This site poses a mixed chemical problem. The target is a thialysine N-epsilon-acetyltransferase-like protein from the sea urchin Diadema antillarum, and the binder is a 76-residue minibinder. The surface to be covered combines a nonpolar strand, a loop with exposed backbone, and a scatter of basic side chains. A binder has to satisfy all three at once, and a residue that suits one may be wasted on another. Everything below, structures and outcomes alike, comes from computational models; nothing has been tested in the laboratory.

Target sequence: MAPYVVRRGSVEDIDDLLRLITALADYIKESPLTITAEDLVRDAFTGEDASLKFYVGEYLPLSATKEAGGHGSVVGFAAVHDFYDIVKGRVWFVCGIYVDEKHRGQNLGTLLMKAIAKDAVEAGCQALDGHVDGWNVGAKRFYSRIGVVNLTETEQWEAQKFDRQAMEKFITSNIMDD

Starting binder sequence: GGFMGGIDDDDDEQDRAFVAIMRELSEDMDPEERKAHRKAMSKVGDAYMDREFDSVEELRAFIIEKLEEFLAELAQ

In silico complex, binder last:
């Protein structure tokens, strides 16, 4: 019996989502967050160009099936956004996934990824892309087990970033400047 | 950085211990120090994969040895 249910996240989940995103940021050593609840609400739910999609994992133990009105506790999340491969077409990028420590080892990560993959295939995506820290051996083993390919190892891709400060300097540079 | 964390559907005690030790070693680093160590930490992860250890103490010793080795290589 699986006490976990995965569903699309909604604006009512924002407090739980922010808690889980904060925990993810701490886990990967990227604290503190620079985004706010308002940013997430705008970018996932209410903004005209909202493209961020949330999935939540709820824990609803067997004892709650007897109790009327039992609500699951949100104990995991995943986030995706639209991405595009100019050669192969539509892709979704998994930009966050985290499961509360007390709920790991219970296949919730698999349930989250199955829900995303199902929706991505239905949406016409050719792939799910993402990044994982090299030291995160548990996540790497999980992805390898479900069939995810490590592009750094297999195709020698290198991530590049053109940050805001560098872009601003570049925009104002003189092409004819010697 | 990677935006994936805390997903381990296997109840693999050794993997959990590995991650805990790695996070402990980075706990007191400032942002610049963490950035400098991140490449070495990734190499330690690669060196760890598919190895088995008899104890947490043996695992910790391995991690520290490899981290020092890779940091020294990157400093050149």
């Amino acid at each position: 019996m699986a006490p976990y249910v995965v569903r699309r996240g909604s604006v009512e989940d924002i407090d739980d989502l922010l808690r889980l995103i904060t925990a993810l940021a701490d886990y990967i050593k990227e604290s503190p967050l620079t985004i706010t609840a308002e940013d997430l609400v705008r970018d996932a739910f209410t903004g005209e160009d909202a493209s961020l999609k949330f999935y939540v994992g709820e824990y609803l133990p067997l004892s709650a099936t007897k109790e009327a009105g039992g609500h699951g506790s949100v104990v995991g999340f995943a986030a995706v956004h639209d991405f595009y491969d100019i050669v192969k077409g539509r892709v979704w990028f998994v930009c966050g996934i985290y499961v509360d420590e007390k709920h790991r080892g219970q296949n919730l990560g698999t349930l989250l990824m199955k829900a995303i993959a199902k929706d991505a295939v239905e949406a016409g995506c050719q792939a799910l892309d993402g990044h994982v820290d090299g030291w995160n051996v548990g996540a790497k083993r999980f992805y390898s087990r479900i069939g995810v390919v490590n592009l750094t190892e297999t195709e020698q891709w290198e991530a590049q970033k053109f940050d805001r400060q560098a872009m601003e300097k570049f925009i104002t540079s003189n092409i004819m400047d010697d | 950085g990677g935006f994936m964390g805390g997903i381990d559907d296997d109840d693999d005690e050794q993997d959990r211990a590995f991650v805990a030790i790695m996070r402990e070693l980075s706990e007191d680093m400032d942002p610049e120090e963490r950035k400098a160590h991140r490449k070495a930490m990734s190499k330690v992860g690669d060196a760890y994969m598919d190895r088995e250890f008899d104890s947490v103490e043996e695992l910790r010793a391995f991690i520290i040895e490899k981290l020092e080795e890779f940091l020294a290589e990157l400093a050149q």

On the target, the strand runs from F93 to V99, the loop from R104 to N107 leads into a helix, and K29, K140, R141 and R145 supply positive charge. W135 and Y27 add aromatic surface. The starting binder laid its first ten residues, a flexible loop, along the strand and the helix start. Its first two helices covered K29, W135, V137 and R141. Each variant below was compared with the working design, meaning the best one so far.

## Variant 1: I7→M + D10→E

Binder I7 packed against the target's I97, A139, F142 and Y143, while binder D10 formed a salt bridge with R145. The variant was predicted to bind about as tightly as the working design, which stayed unchanged. M7 kept I97 and F142, gained V99, and lost A139 and Y143; E10 kept the salt bridge. Both edits preserved the character of the side chain, nonpolar for nonpolar and acid for acid, which probably explains the small effect.

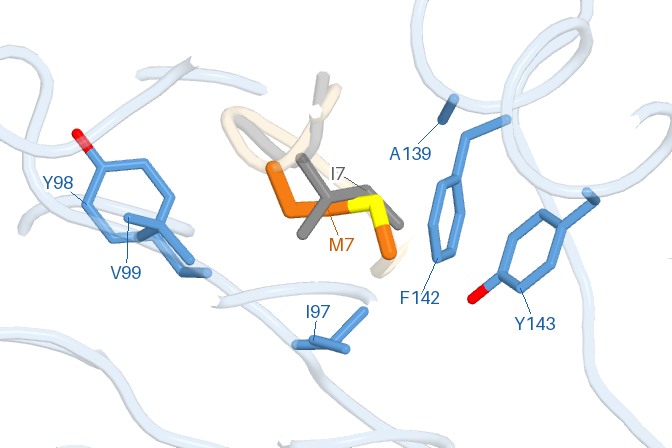
Close-up of I7→M, with the old side chain in gray, the new one in orange and the target's I97, Y98, V99, A139, F142 and Y143 in blue. Throughout, dashed lines are the polar contacts of just the one model drawn; the text goes by what most predictions agree on, which may be fewer bonds.

## Variant 2: R34→F

Binder R34, on the second helix, rested against the target's K29, placing two positive side chains together. With phenylalanine there instead, the design was predicted to bind more tightly, and it became the working design. F34 still packed on K29. Elsewhere, binder M4 reached H131 and the backbone of S26 gained a hydrogen bond to K29. A likely reason is that an aromatic ring can sit against a lysine without adding a like charge.

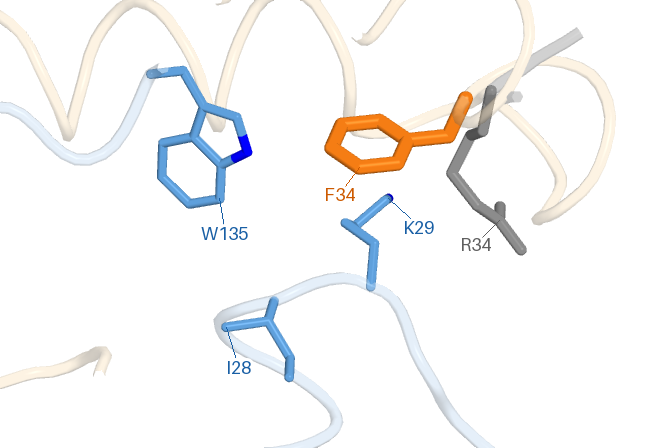
Close-up of R34→F with the target's I28, K29 and W135.

## Variant 3: F3→Y + D8→R + F18→L

Binder F3 packed on the target's I28 and C95 and shared a backbone hydrogen bond with I97. D8 made a backbone hydrogen bond with G105, and F18 packed on V137. This variant was predicted to bind more weakly, so it was set aside. Y3 kept its contacts and added E30 and H131, and L18 stayed on V137, but R8 now lay against the target's R104. That pairing of like charges may have hurt, though the three edits were not separated.

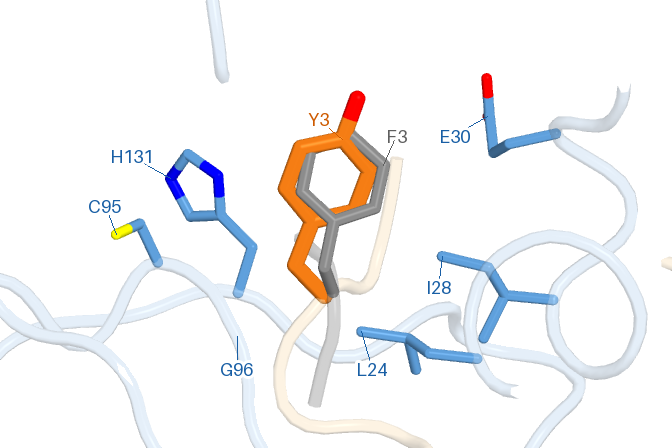
Close-up of F3→Y with the target's L24, I28, E30, C95, G96 and H131.

## Variant 4: F3→N + D10→G + F34→W

The same F3 contacts were at stake here, along with the salt bridge from binder D10 to the target's R145 and the packing of F34 on K29. The combination was predicted to bind more tightly and was carried forward. N3 gave up C95 as a packing partner but gained a backbone hydrogen bond with it, and its side chain bonded to D133. G10 made only slight contact, so the salt bridge was gone. W34 covered W135 as well as K29; that wider aromatic contact may have helped, but no single edit can take the credit.

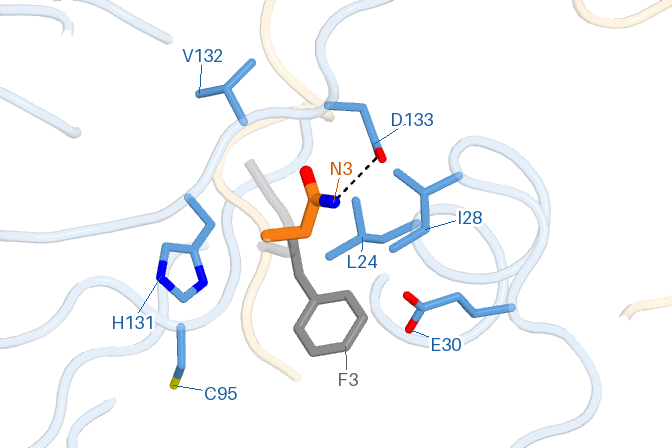
Close-up of F3→N with the target's L24, I28, E30, C95, H131, V132 and D133.

## Variant 5: D9→F + V19→W + W34→E

Binder D9 was heavily engaged: its side chain hydrogen-bonded to the target's backbone from N107 to T110 and to the T110 side chain, and it packed on N107, G109 and F142. V19 packed on Y27 and W135, and W34 on K29 and W135. The variant was predicted to bind much more weakly, and the working design stood. The model gave no reliable placement for the new residues, so their contacts cannot be read. Phenylalanine cannot replace an acid's hydrogen bonds, which may be part of the loss.

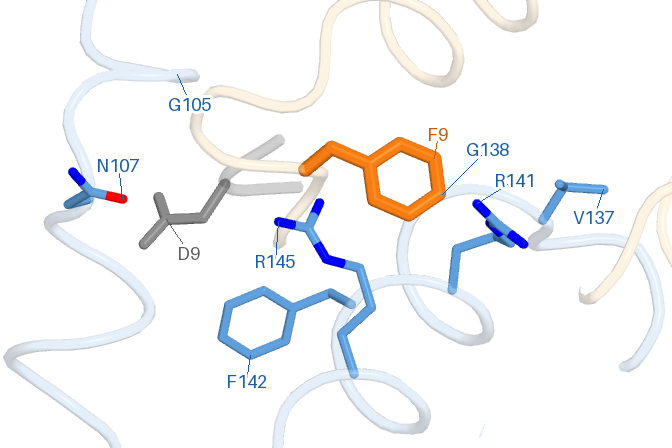
Close-up of D9→F with the target's G105, N107, V137, G138, R141, F142 and R145.

## Variant 6: I7→F + F18→Y + R38→Y

Binder I7 packed on the target's I97, G109, F142 and Y143, F18 on V137, and R38 held a salt bridge with D133. Predicted binding was weaker, and the variant was not kept. F7 retained its partners and added V99 and a backbone hydrogen bond with G105, while Y18 stayed on V137. Y38 packed on D133 and W135 and bonded to the backbone of G134, but could not replace the salt bridge. N3 also lost its contacts with I28 and D133. The lost charge pair is one plausible cause among three edits.

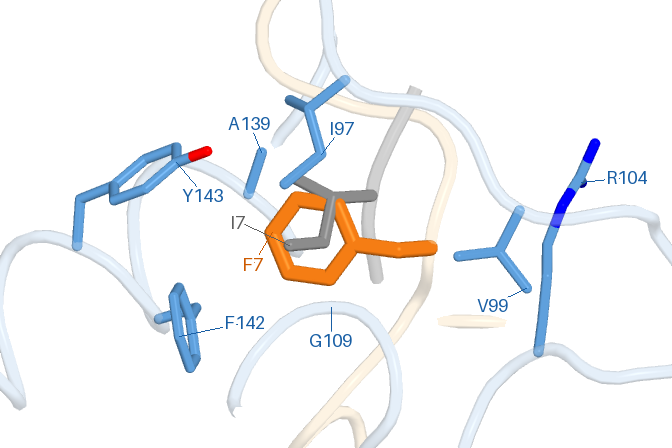
Close-up of I7→F with the target's I97, V99, R104, G109, A139, F142 and Y143.

## Variant 7: G1→S

Binder G1, at the chain's start, made only marginal contact with the target's E30. Changing it left predicted binding essentially level, and the working design was retained. S1 brushed H131 instead. Binder D15 gained packing on R141, while D9 lost its hydrogen bond to the backbone of L108. With so little contact before or after, a small effect is unsurprising.

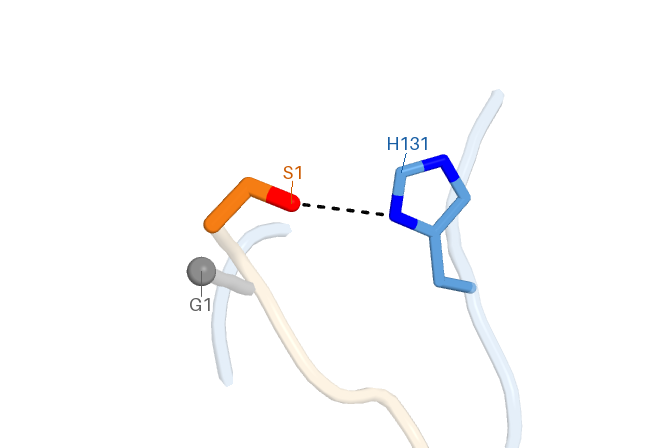
Close-up of G1→S with the target's H131.

## Variant 8: D9→E + D15→E + F18→Y

D9 again brought its hydrogen bonds to the target's N107–T110 stretch. Binder D15 packed on V137 and G138 and formed a salt bridge with R141, and F18 sat on V137. The variant was predicted to bind much more weakly and was dropped. E15 kept the salt bridge and Y18 kept V137, but E9 touched only F142, with every hydrogen bond gone. Glutamate has the same charge as aspartate but is longer, so size may be what matters at position 9; the bundle leaves this unproven.

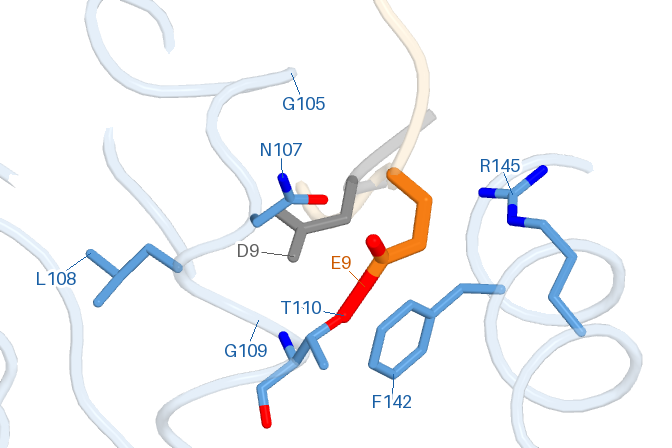
Close-up of D9→E with the target's G105, N107, L108, G109, T110, F142 and R145.

## Variant 9: D11→L

Binder D11 lay in the acidic loop before the first helix and had no steady contact with the target. The leucine variant was predicted to bind more tightly and became the working design. L11 packed on the target's G138 and R141, and M4 picked up A139 and F142. N3, however, lost its contacts with I28 and D133. The likely gain is nonpolar contact from a position that had contributed none.

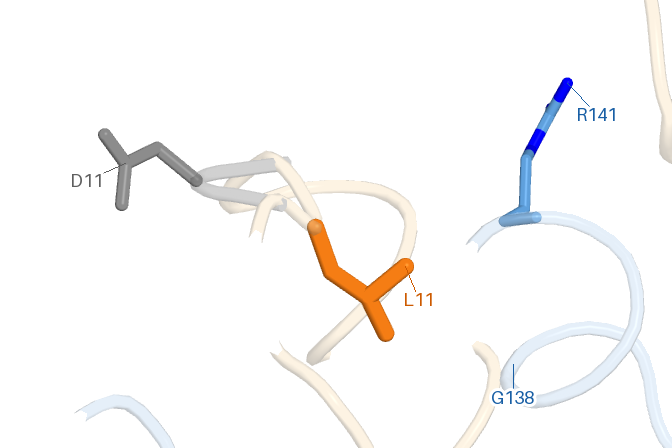
Close-up of D11→L, with the old binder laid onto the new pose, and the target's G138 and R141.

## Variant 10: M4→S + I7→L + W34→E

Binder M4 packed on the target's I97, A139, F142 and Y143, with a backbone hydrogen bond to N136. I7 covered I97 through V99, G109 and F142, and W34 covered K29 and W135. Together the edits were predicted to bind much more weakly, and they went no further. S4 kept the backbone bond and gained one to Y143, but lost the nonpolar packing. L7 dropped V99 and G109, and E34 lost W135. Small, polar serine probably left nonpolar surface uncovered, though its share of the loss is unknown.

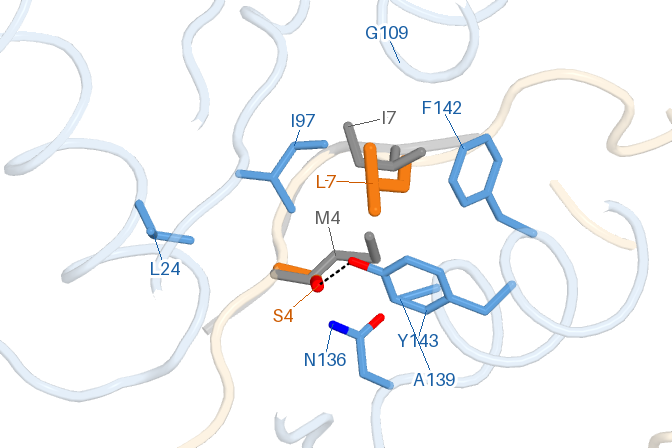
Close-up of M4→S and I7→L with the target's L24, I97, G109, N136, A139, F142 and Y143.

## Variant 11: G1→P + D9→E + D15→N

Binder G1 grazed the target's E30, H131 and D133. D9 bonded to the backbone of N107, G109 and T110 and to the T110 side chain, and D15 paired with R141. This variant, too, was predicted to bind much more weakly, leaving the working design in place. P1 packed on E30. E9 this time kept several backbone hydrogen bonds, from G105 to G109, but none to T110. N15 still touched R141 without the salt bridge. Neutralizing that acid is a plausible contributor, not an isolated one.

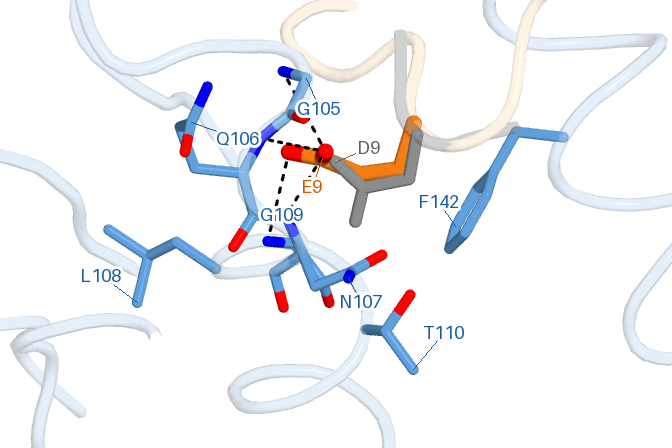
Close-up of D9→E with the target's G105, Q106, N107, L108, G109, T110 and F142.

## Variant 12: G6→P + G45→A

Binder G6 offered only a backbone hydrogen bond to the target's R104, and G45, on the second helix, barely met V137. The pair was predicted to bind more tightly and was carried forward. P6 packed on Y27, Y98 and R104, and A45 packed on W135. I7 also gained a backbone hydrogen bond with G105. Both edits gave a bare glycine some nonpolar surface, which probably helped, but their shares cannot be divided.

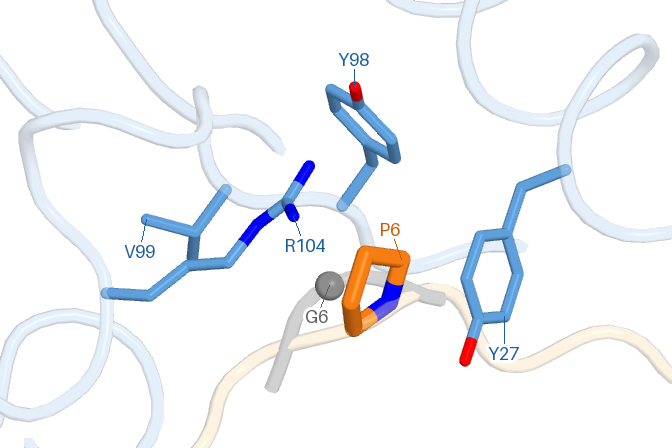
Close-up of G6→P with the target's Y27, Y98, V99 and R104.

## Variant 13: N3→H + D9→N + W34→Y

Binder N3 packed on the target's C95 and bonded to the backbone of V94, I97 and H131. D9 held its hydrogen bonds from Q106 to T110, and W34 packed on K29 and W135. The variant was predicted to bind much more weakly and was rejected. H3 shifted to I28, and Y34 kept K29 and hydrogen-bonded to W135. N9 merely packed on N107. Asparagine is close to aspartate in size but uncharged, so the negative charge may matter at position 9.

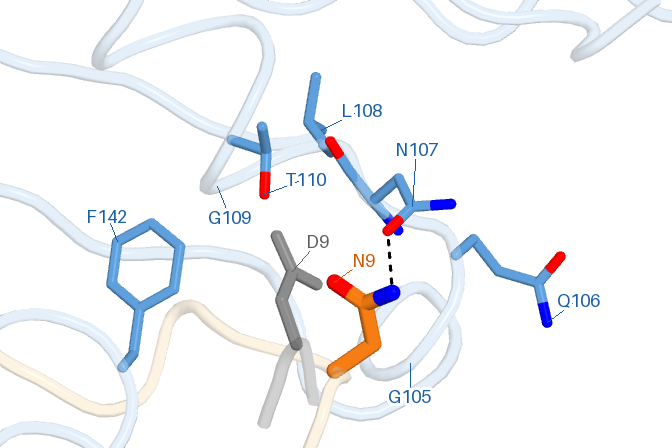
Close-up of D9→N with the target's G105, Q106, N107, L108, G109, T110 and F142.

## Variant 14: G5→N

Binder G5 shared a backbone hydrogen bond with the target's I97. Asparagine there was predicted to bind more weakly, and the working design kept its glycine. N5 packed on I28 and bonded to N136, but the bond with I97 was lost. Neighboring M4 also shifted, losing I97 and A139. The added side chain probably disturbed a close fit along the strand.

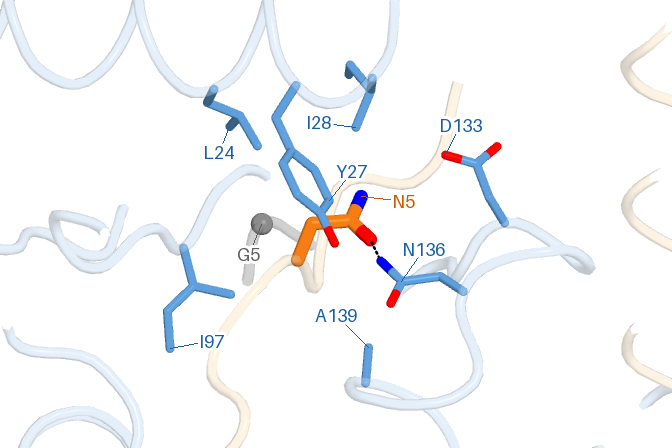
Close-up of G5→N with the target's L24, Y27, I28, I97, D133, N136 and A139.

## Variant 15: I7→V + W34→F + A47→E

Binder I7 packed on the target's I97, G109 and F142 and shared a backbone hydrogen bond with G105. W34 lay on K29 and W135, and A47 had no steady contact. The trio was predicted to bind more tightly and became the working design. V7 kept everything and added V99, F34 kept both partners, and E47 still touched nothing steadily. These modest changes do not clearly explain the gain.

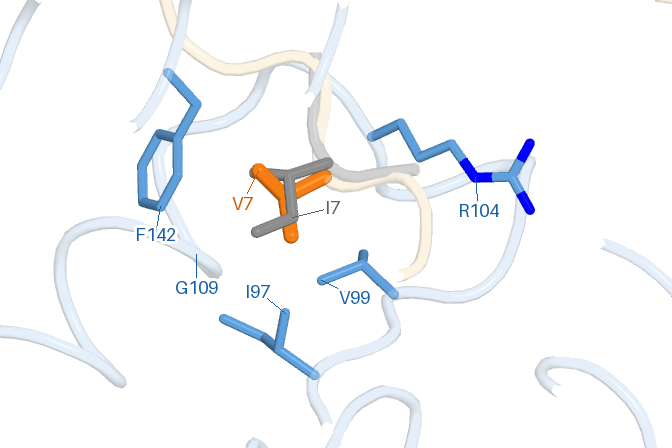
Close-up of I7→V with the target's I97, V99, R104, G109 and F142.

## Variant 16: N3→D

Binder N3 now packed on the target's I28. The aspartate variant was predicted to bind about equally well, so the working design was left alone. D3 kept I28 but came near the acids E30 and D133, and binder R38 lost its salt bridge with E30. Like charges would be expected to cost something; the contacts do not show what offset them.

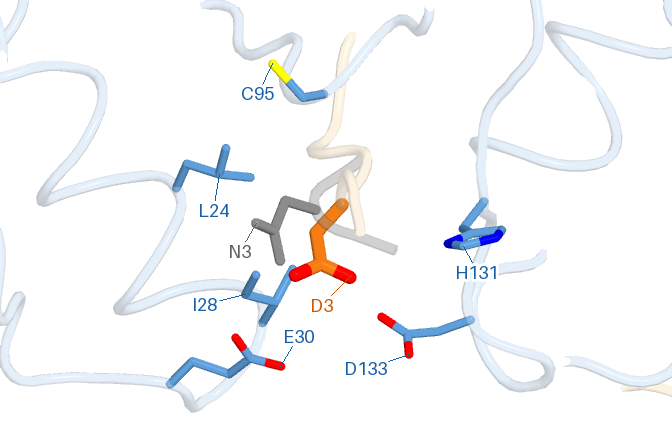
Close-up of N3→D with the target's L24, I28, E30, C95, H131 and D133.

## The final design

The best design was therefore the one set by variant 15, predicted to bind far more tightly than the start.

Final binder sequence: GGNMGPVDDGLDEQDRAFVAIMRELSEDMDPEEFKAHRKAMSKVADEYMDREFDSVEELRAFIIEKLEEFLAELAQ

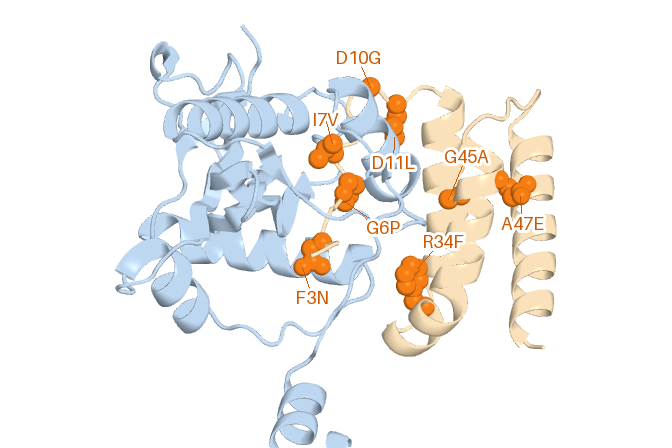
The whole final complex, with the target in pale blue, the binder in pale orange, and the side chains that differ from the start shown as orange spheres.

## What this target wants from a binder

The predictions favor a binder loop that follows the target's strand closely. Position 5 should stay glycine, since asparagine alone weakened predicted binding. Position 4 suits a long nonpolar side chain, and position 7 a compact one such as valine, although evidence at both comes from combined edits. Proline at 6 also arrived in a favorable pair.

Position 9 calls for aspartate, which reaches the target's N107–T110 stretch. Phenylalanine, glutamate and asparagine all appeared in much weaker variants, always with other edits, so the case is consistent but not isolated. An acid at 15 to face R141 is similarly supported, with aspartate the safer choice.

More acid is not always better: leucine at 11 helped on its own by packing near R141. At 34, beside K29 and W135, phenylalanine beat arginine in a clean comparison. Tryptophan also served well, while glutamate and tyrosine occurred only in much weaker combinations.

Position 3 tolerated either asparagine or aspartate, and position 1 mattered little when changed to serine alone. The main things to avoid are positive charge facing K29 or R104, polar replacements on the nonpolar strand, and extra bulk where the loop's backbone meets it.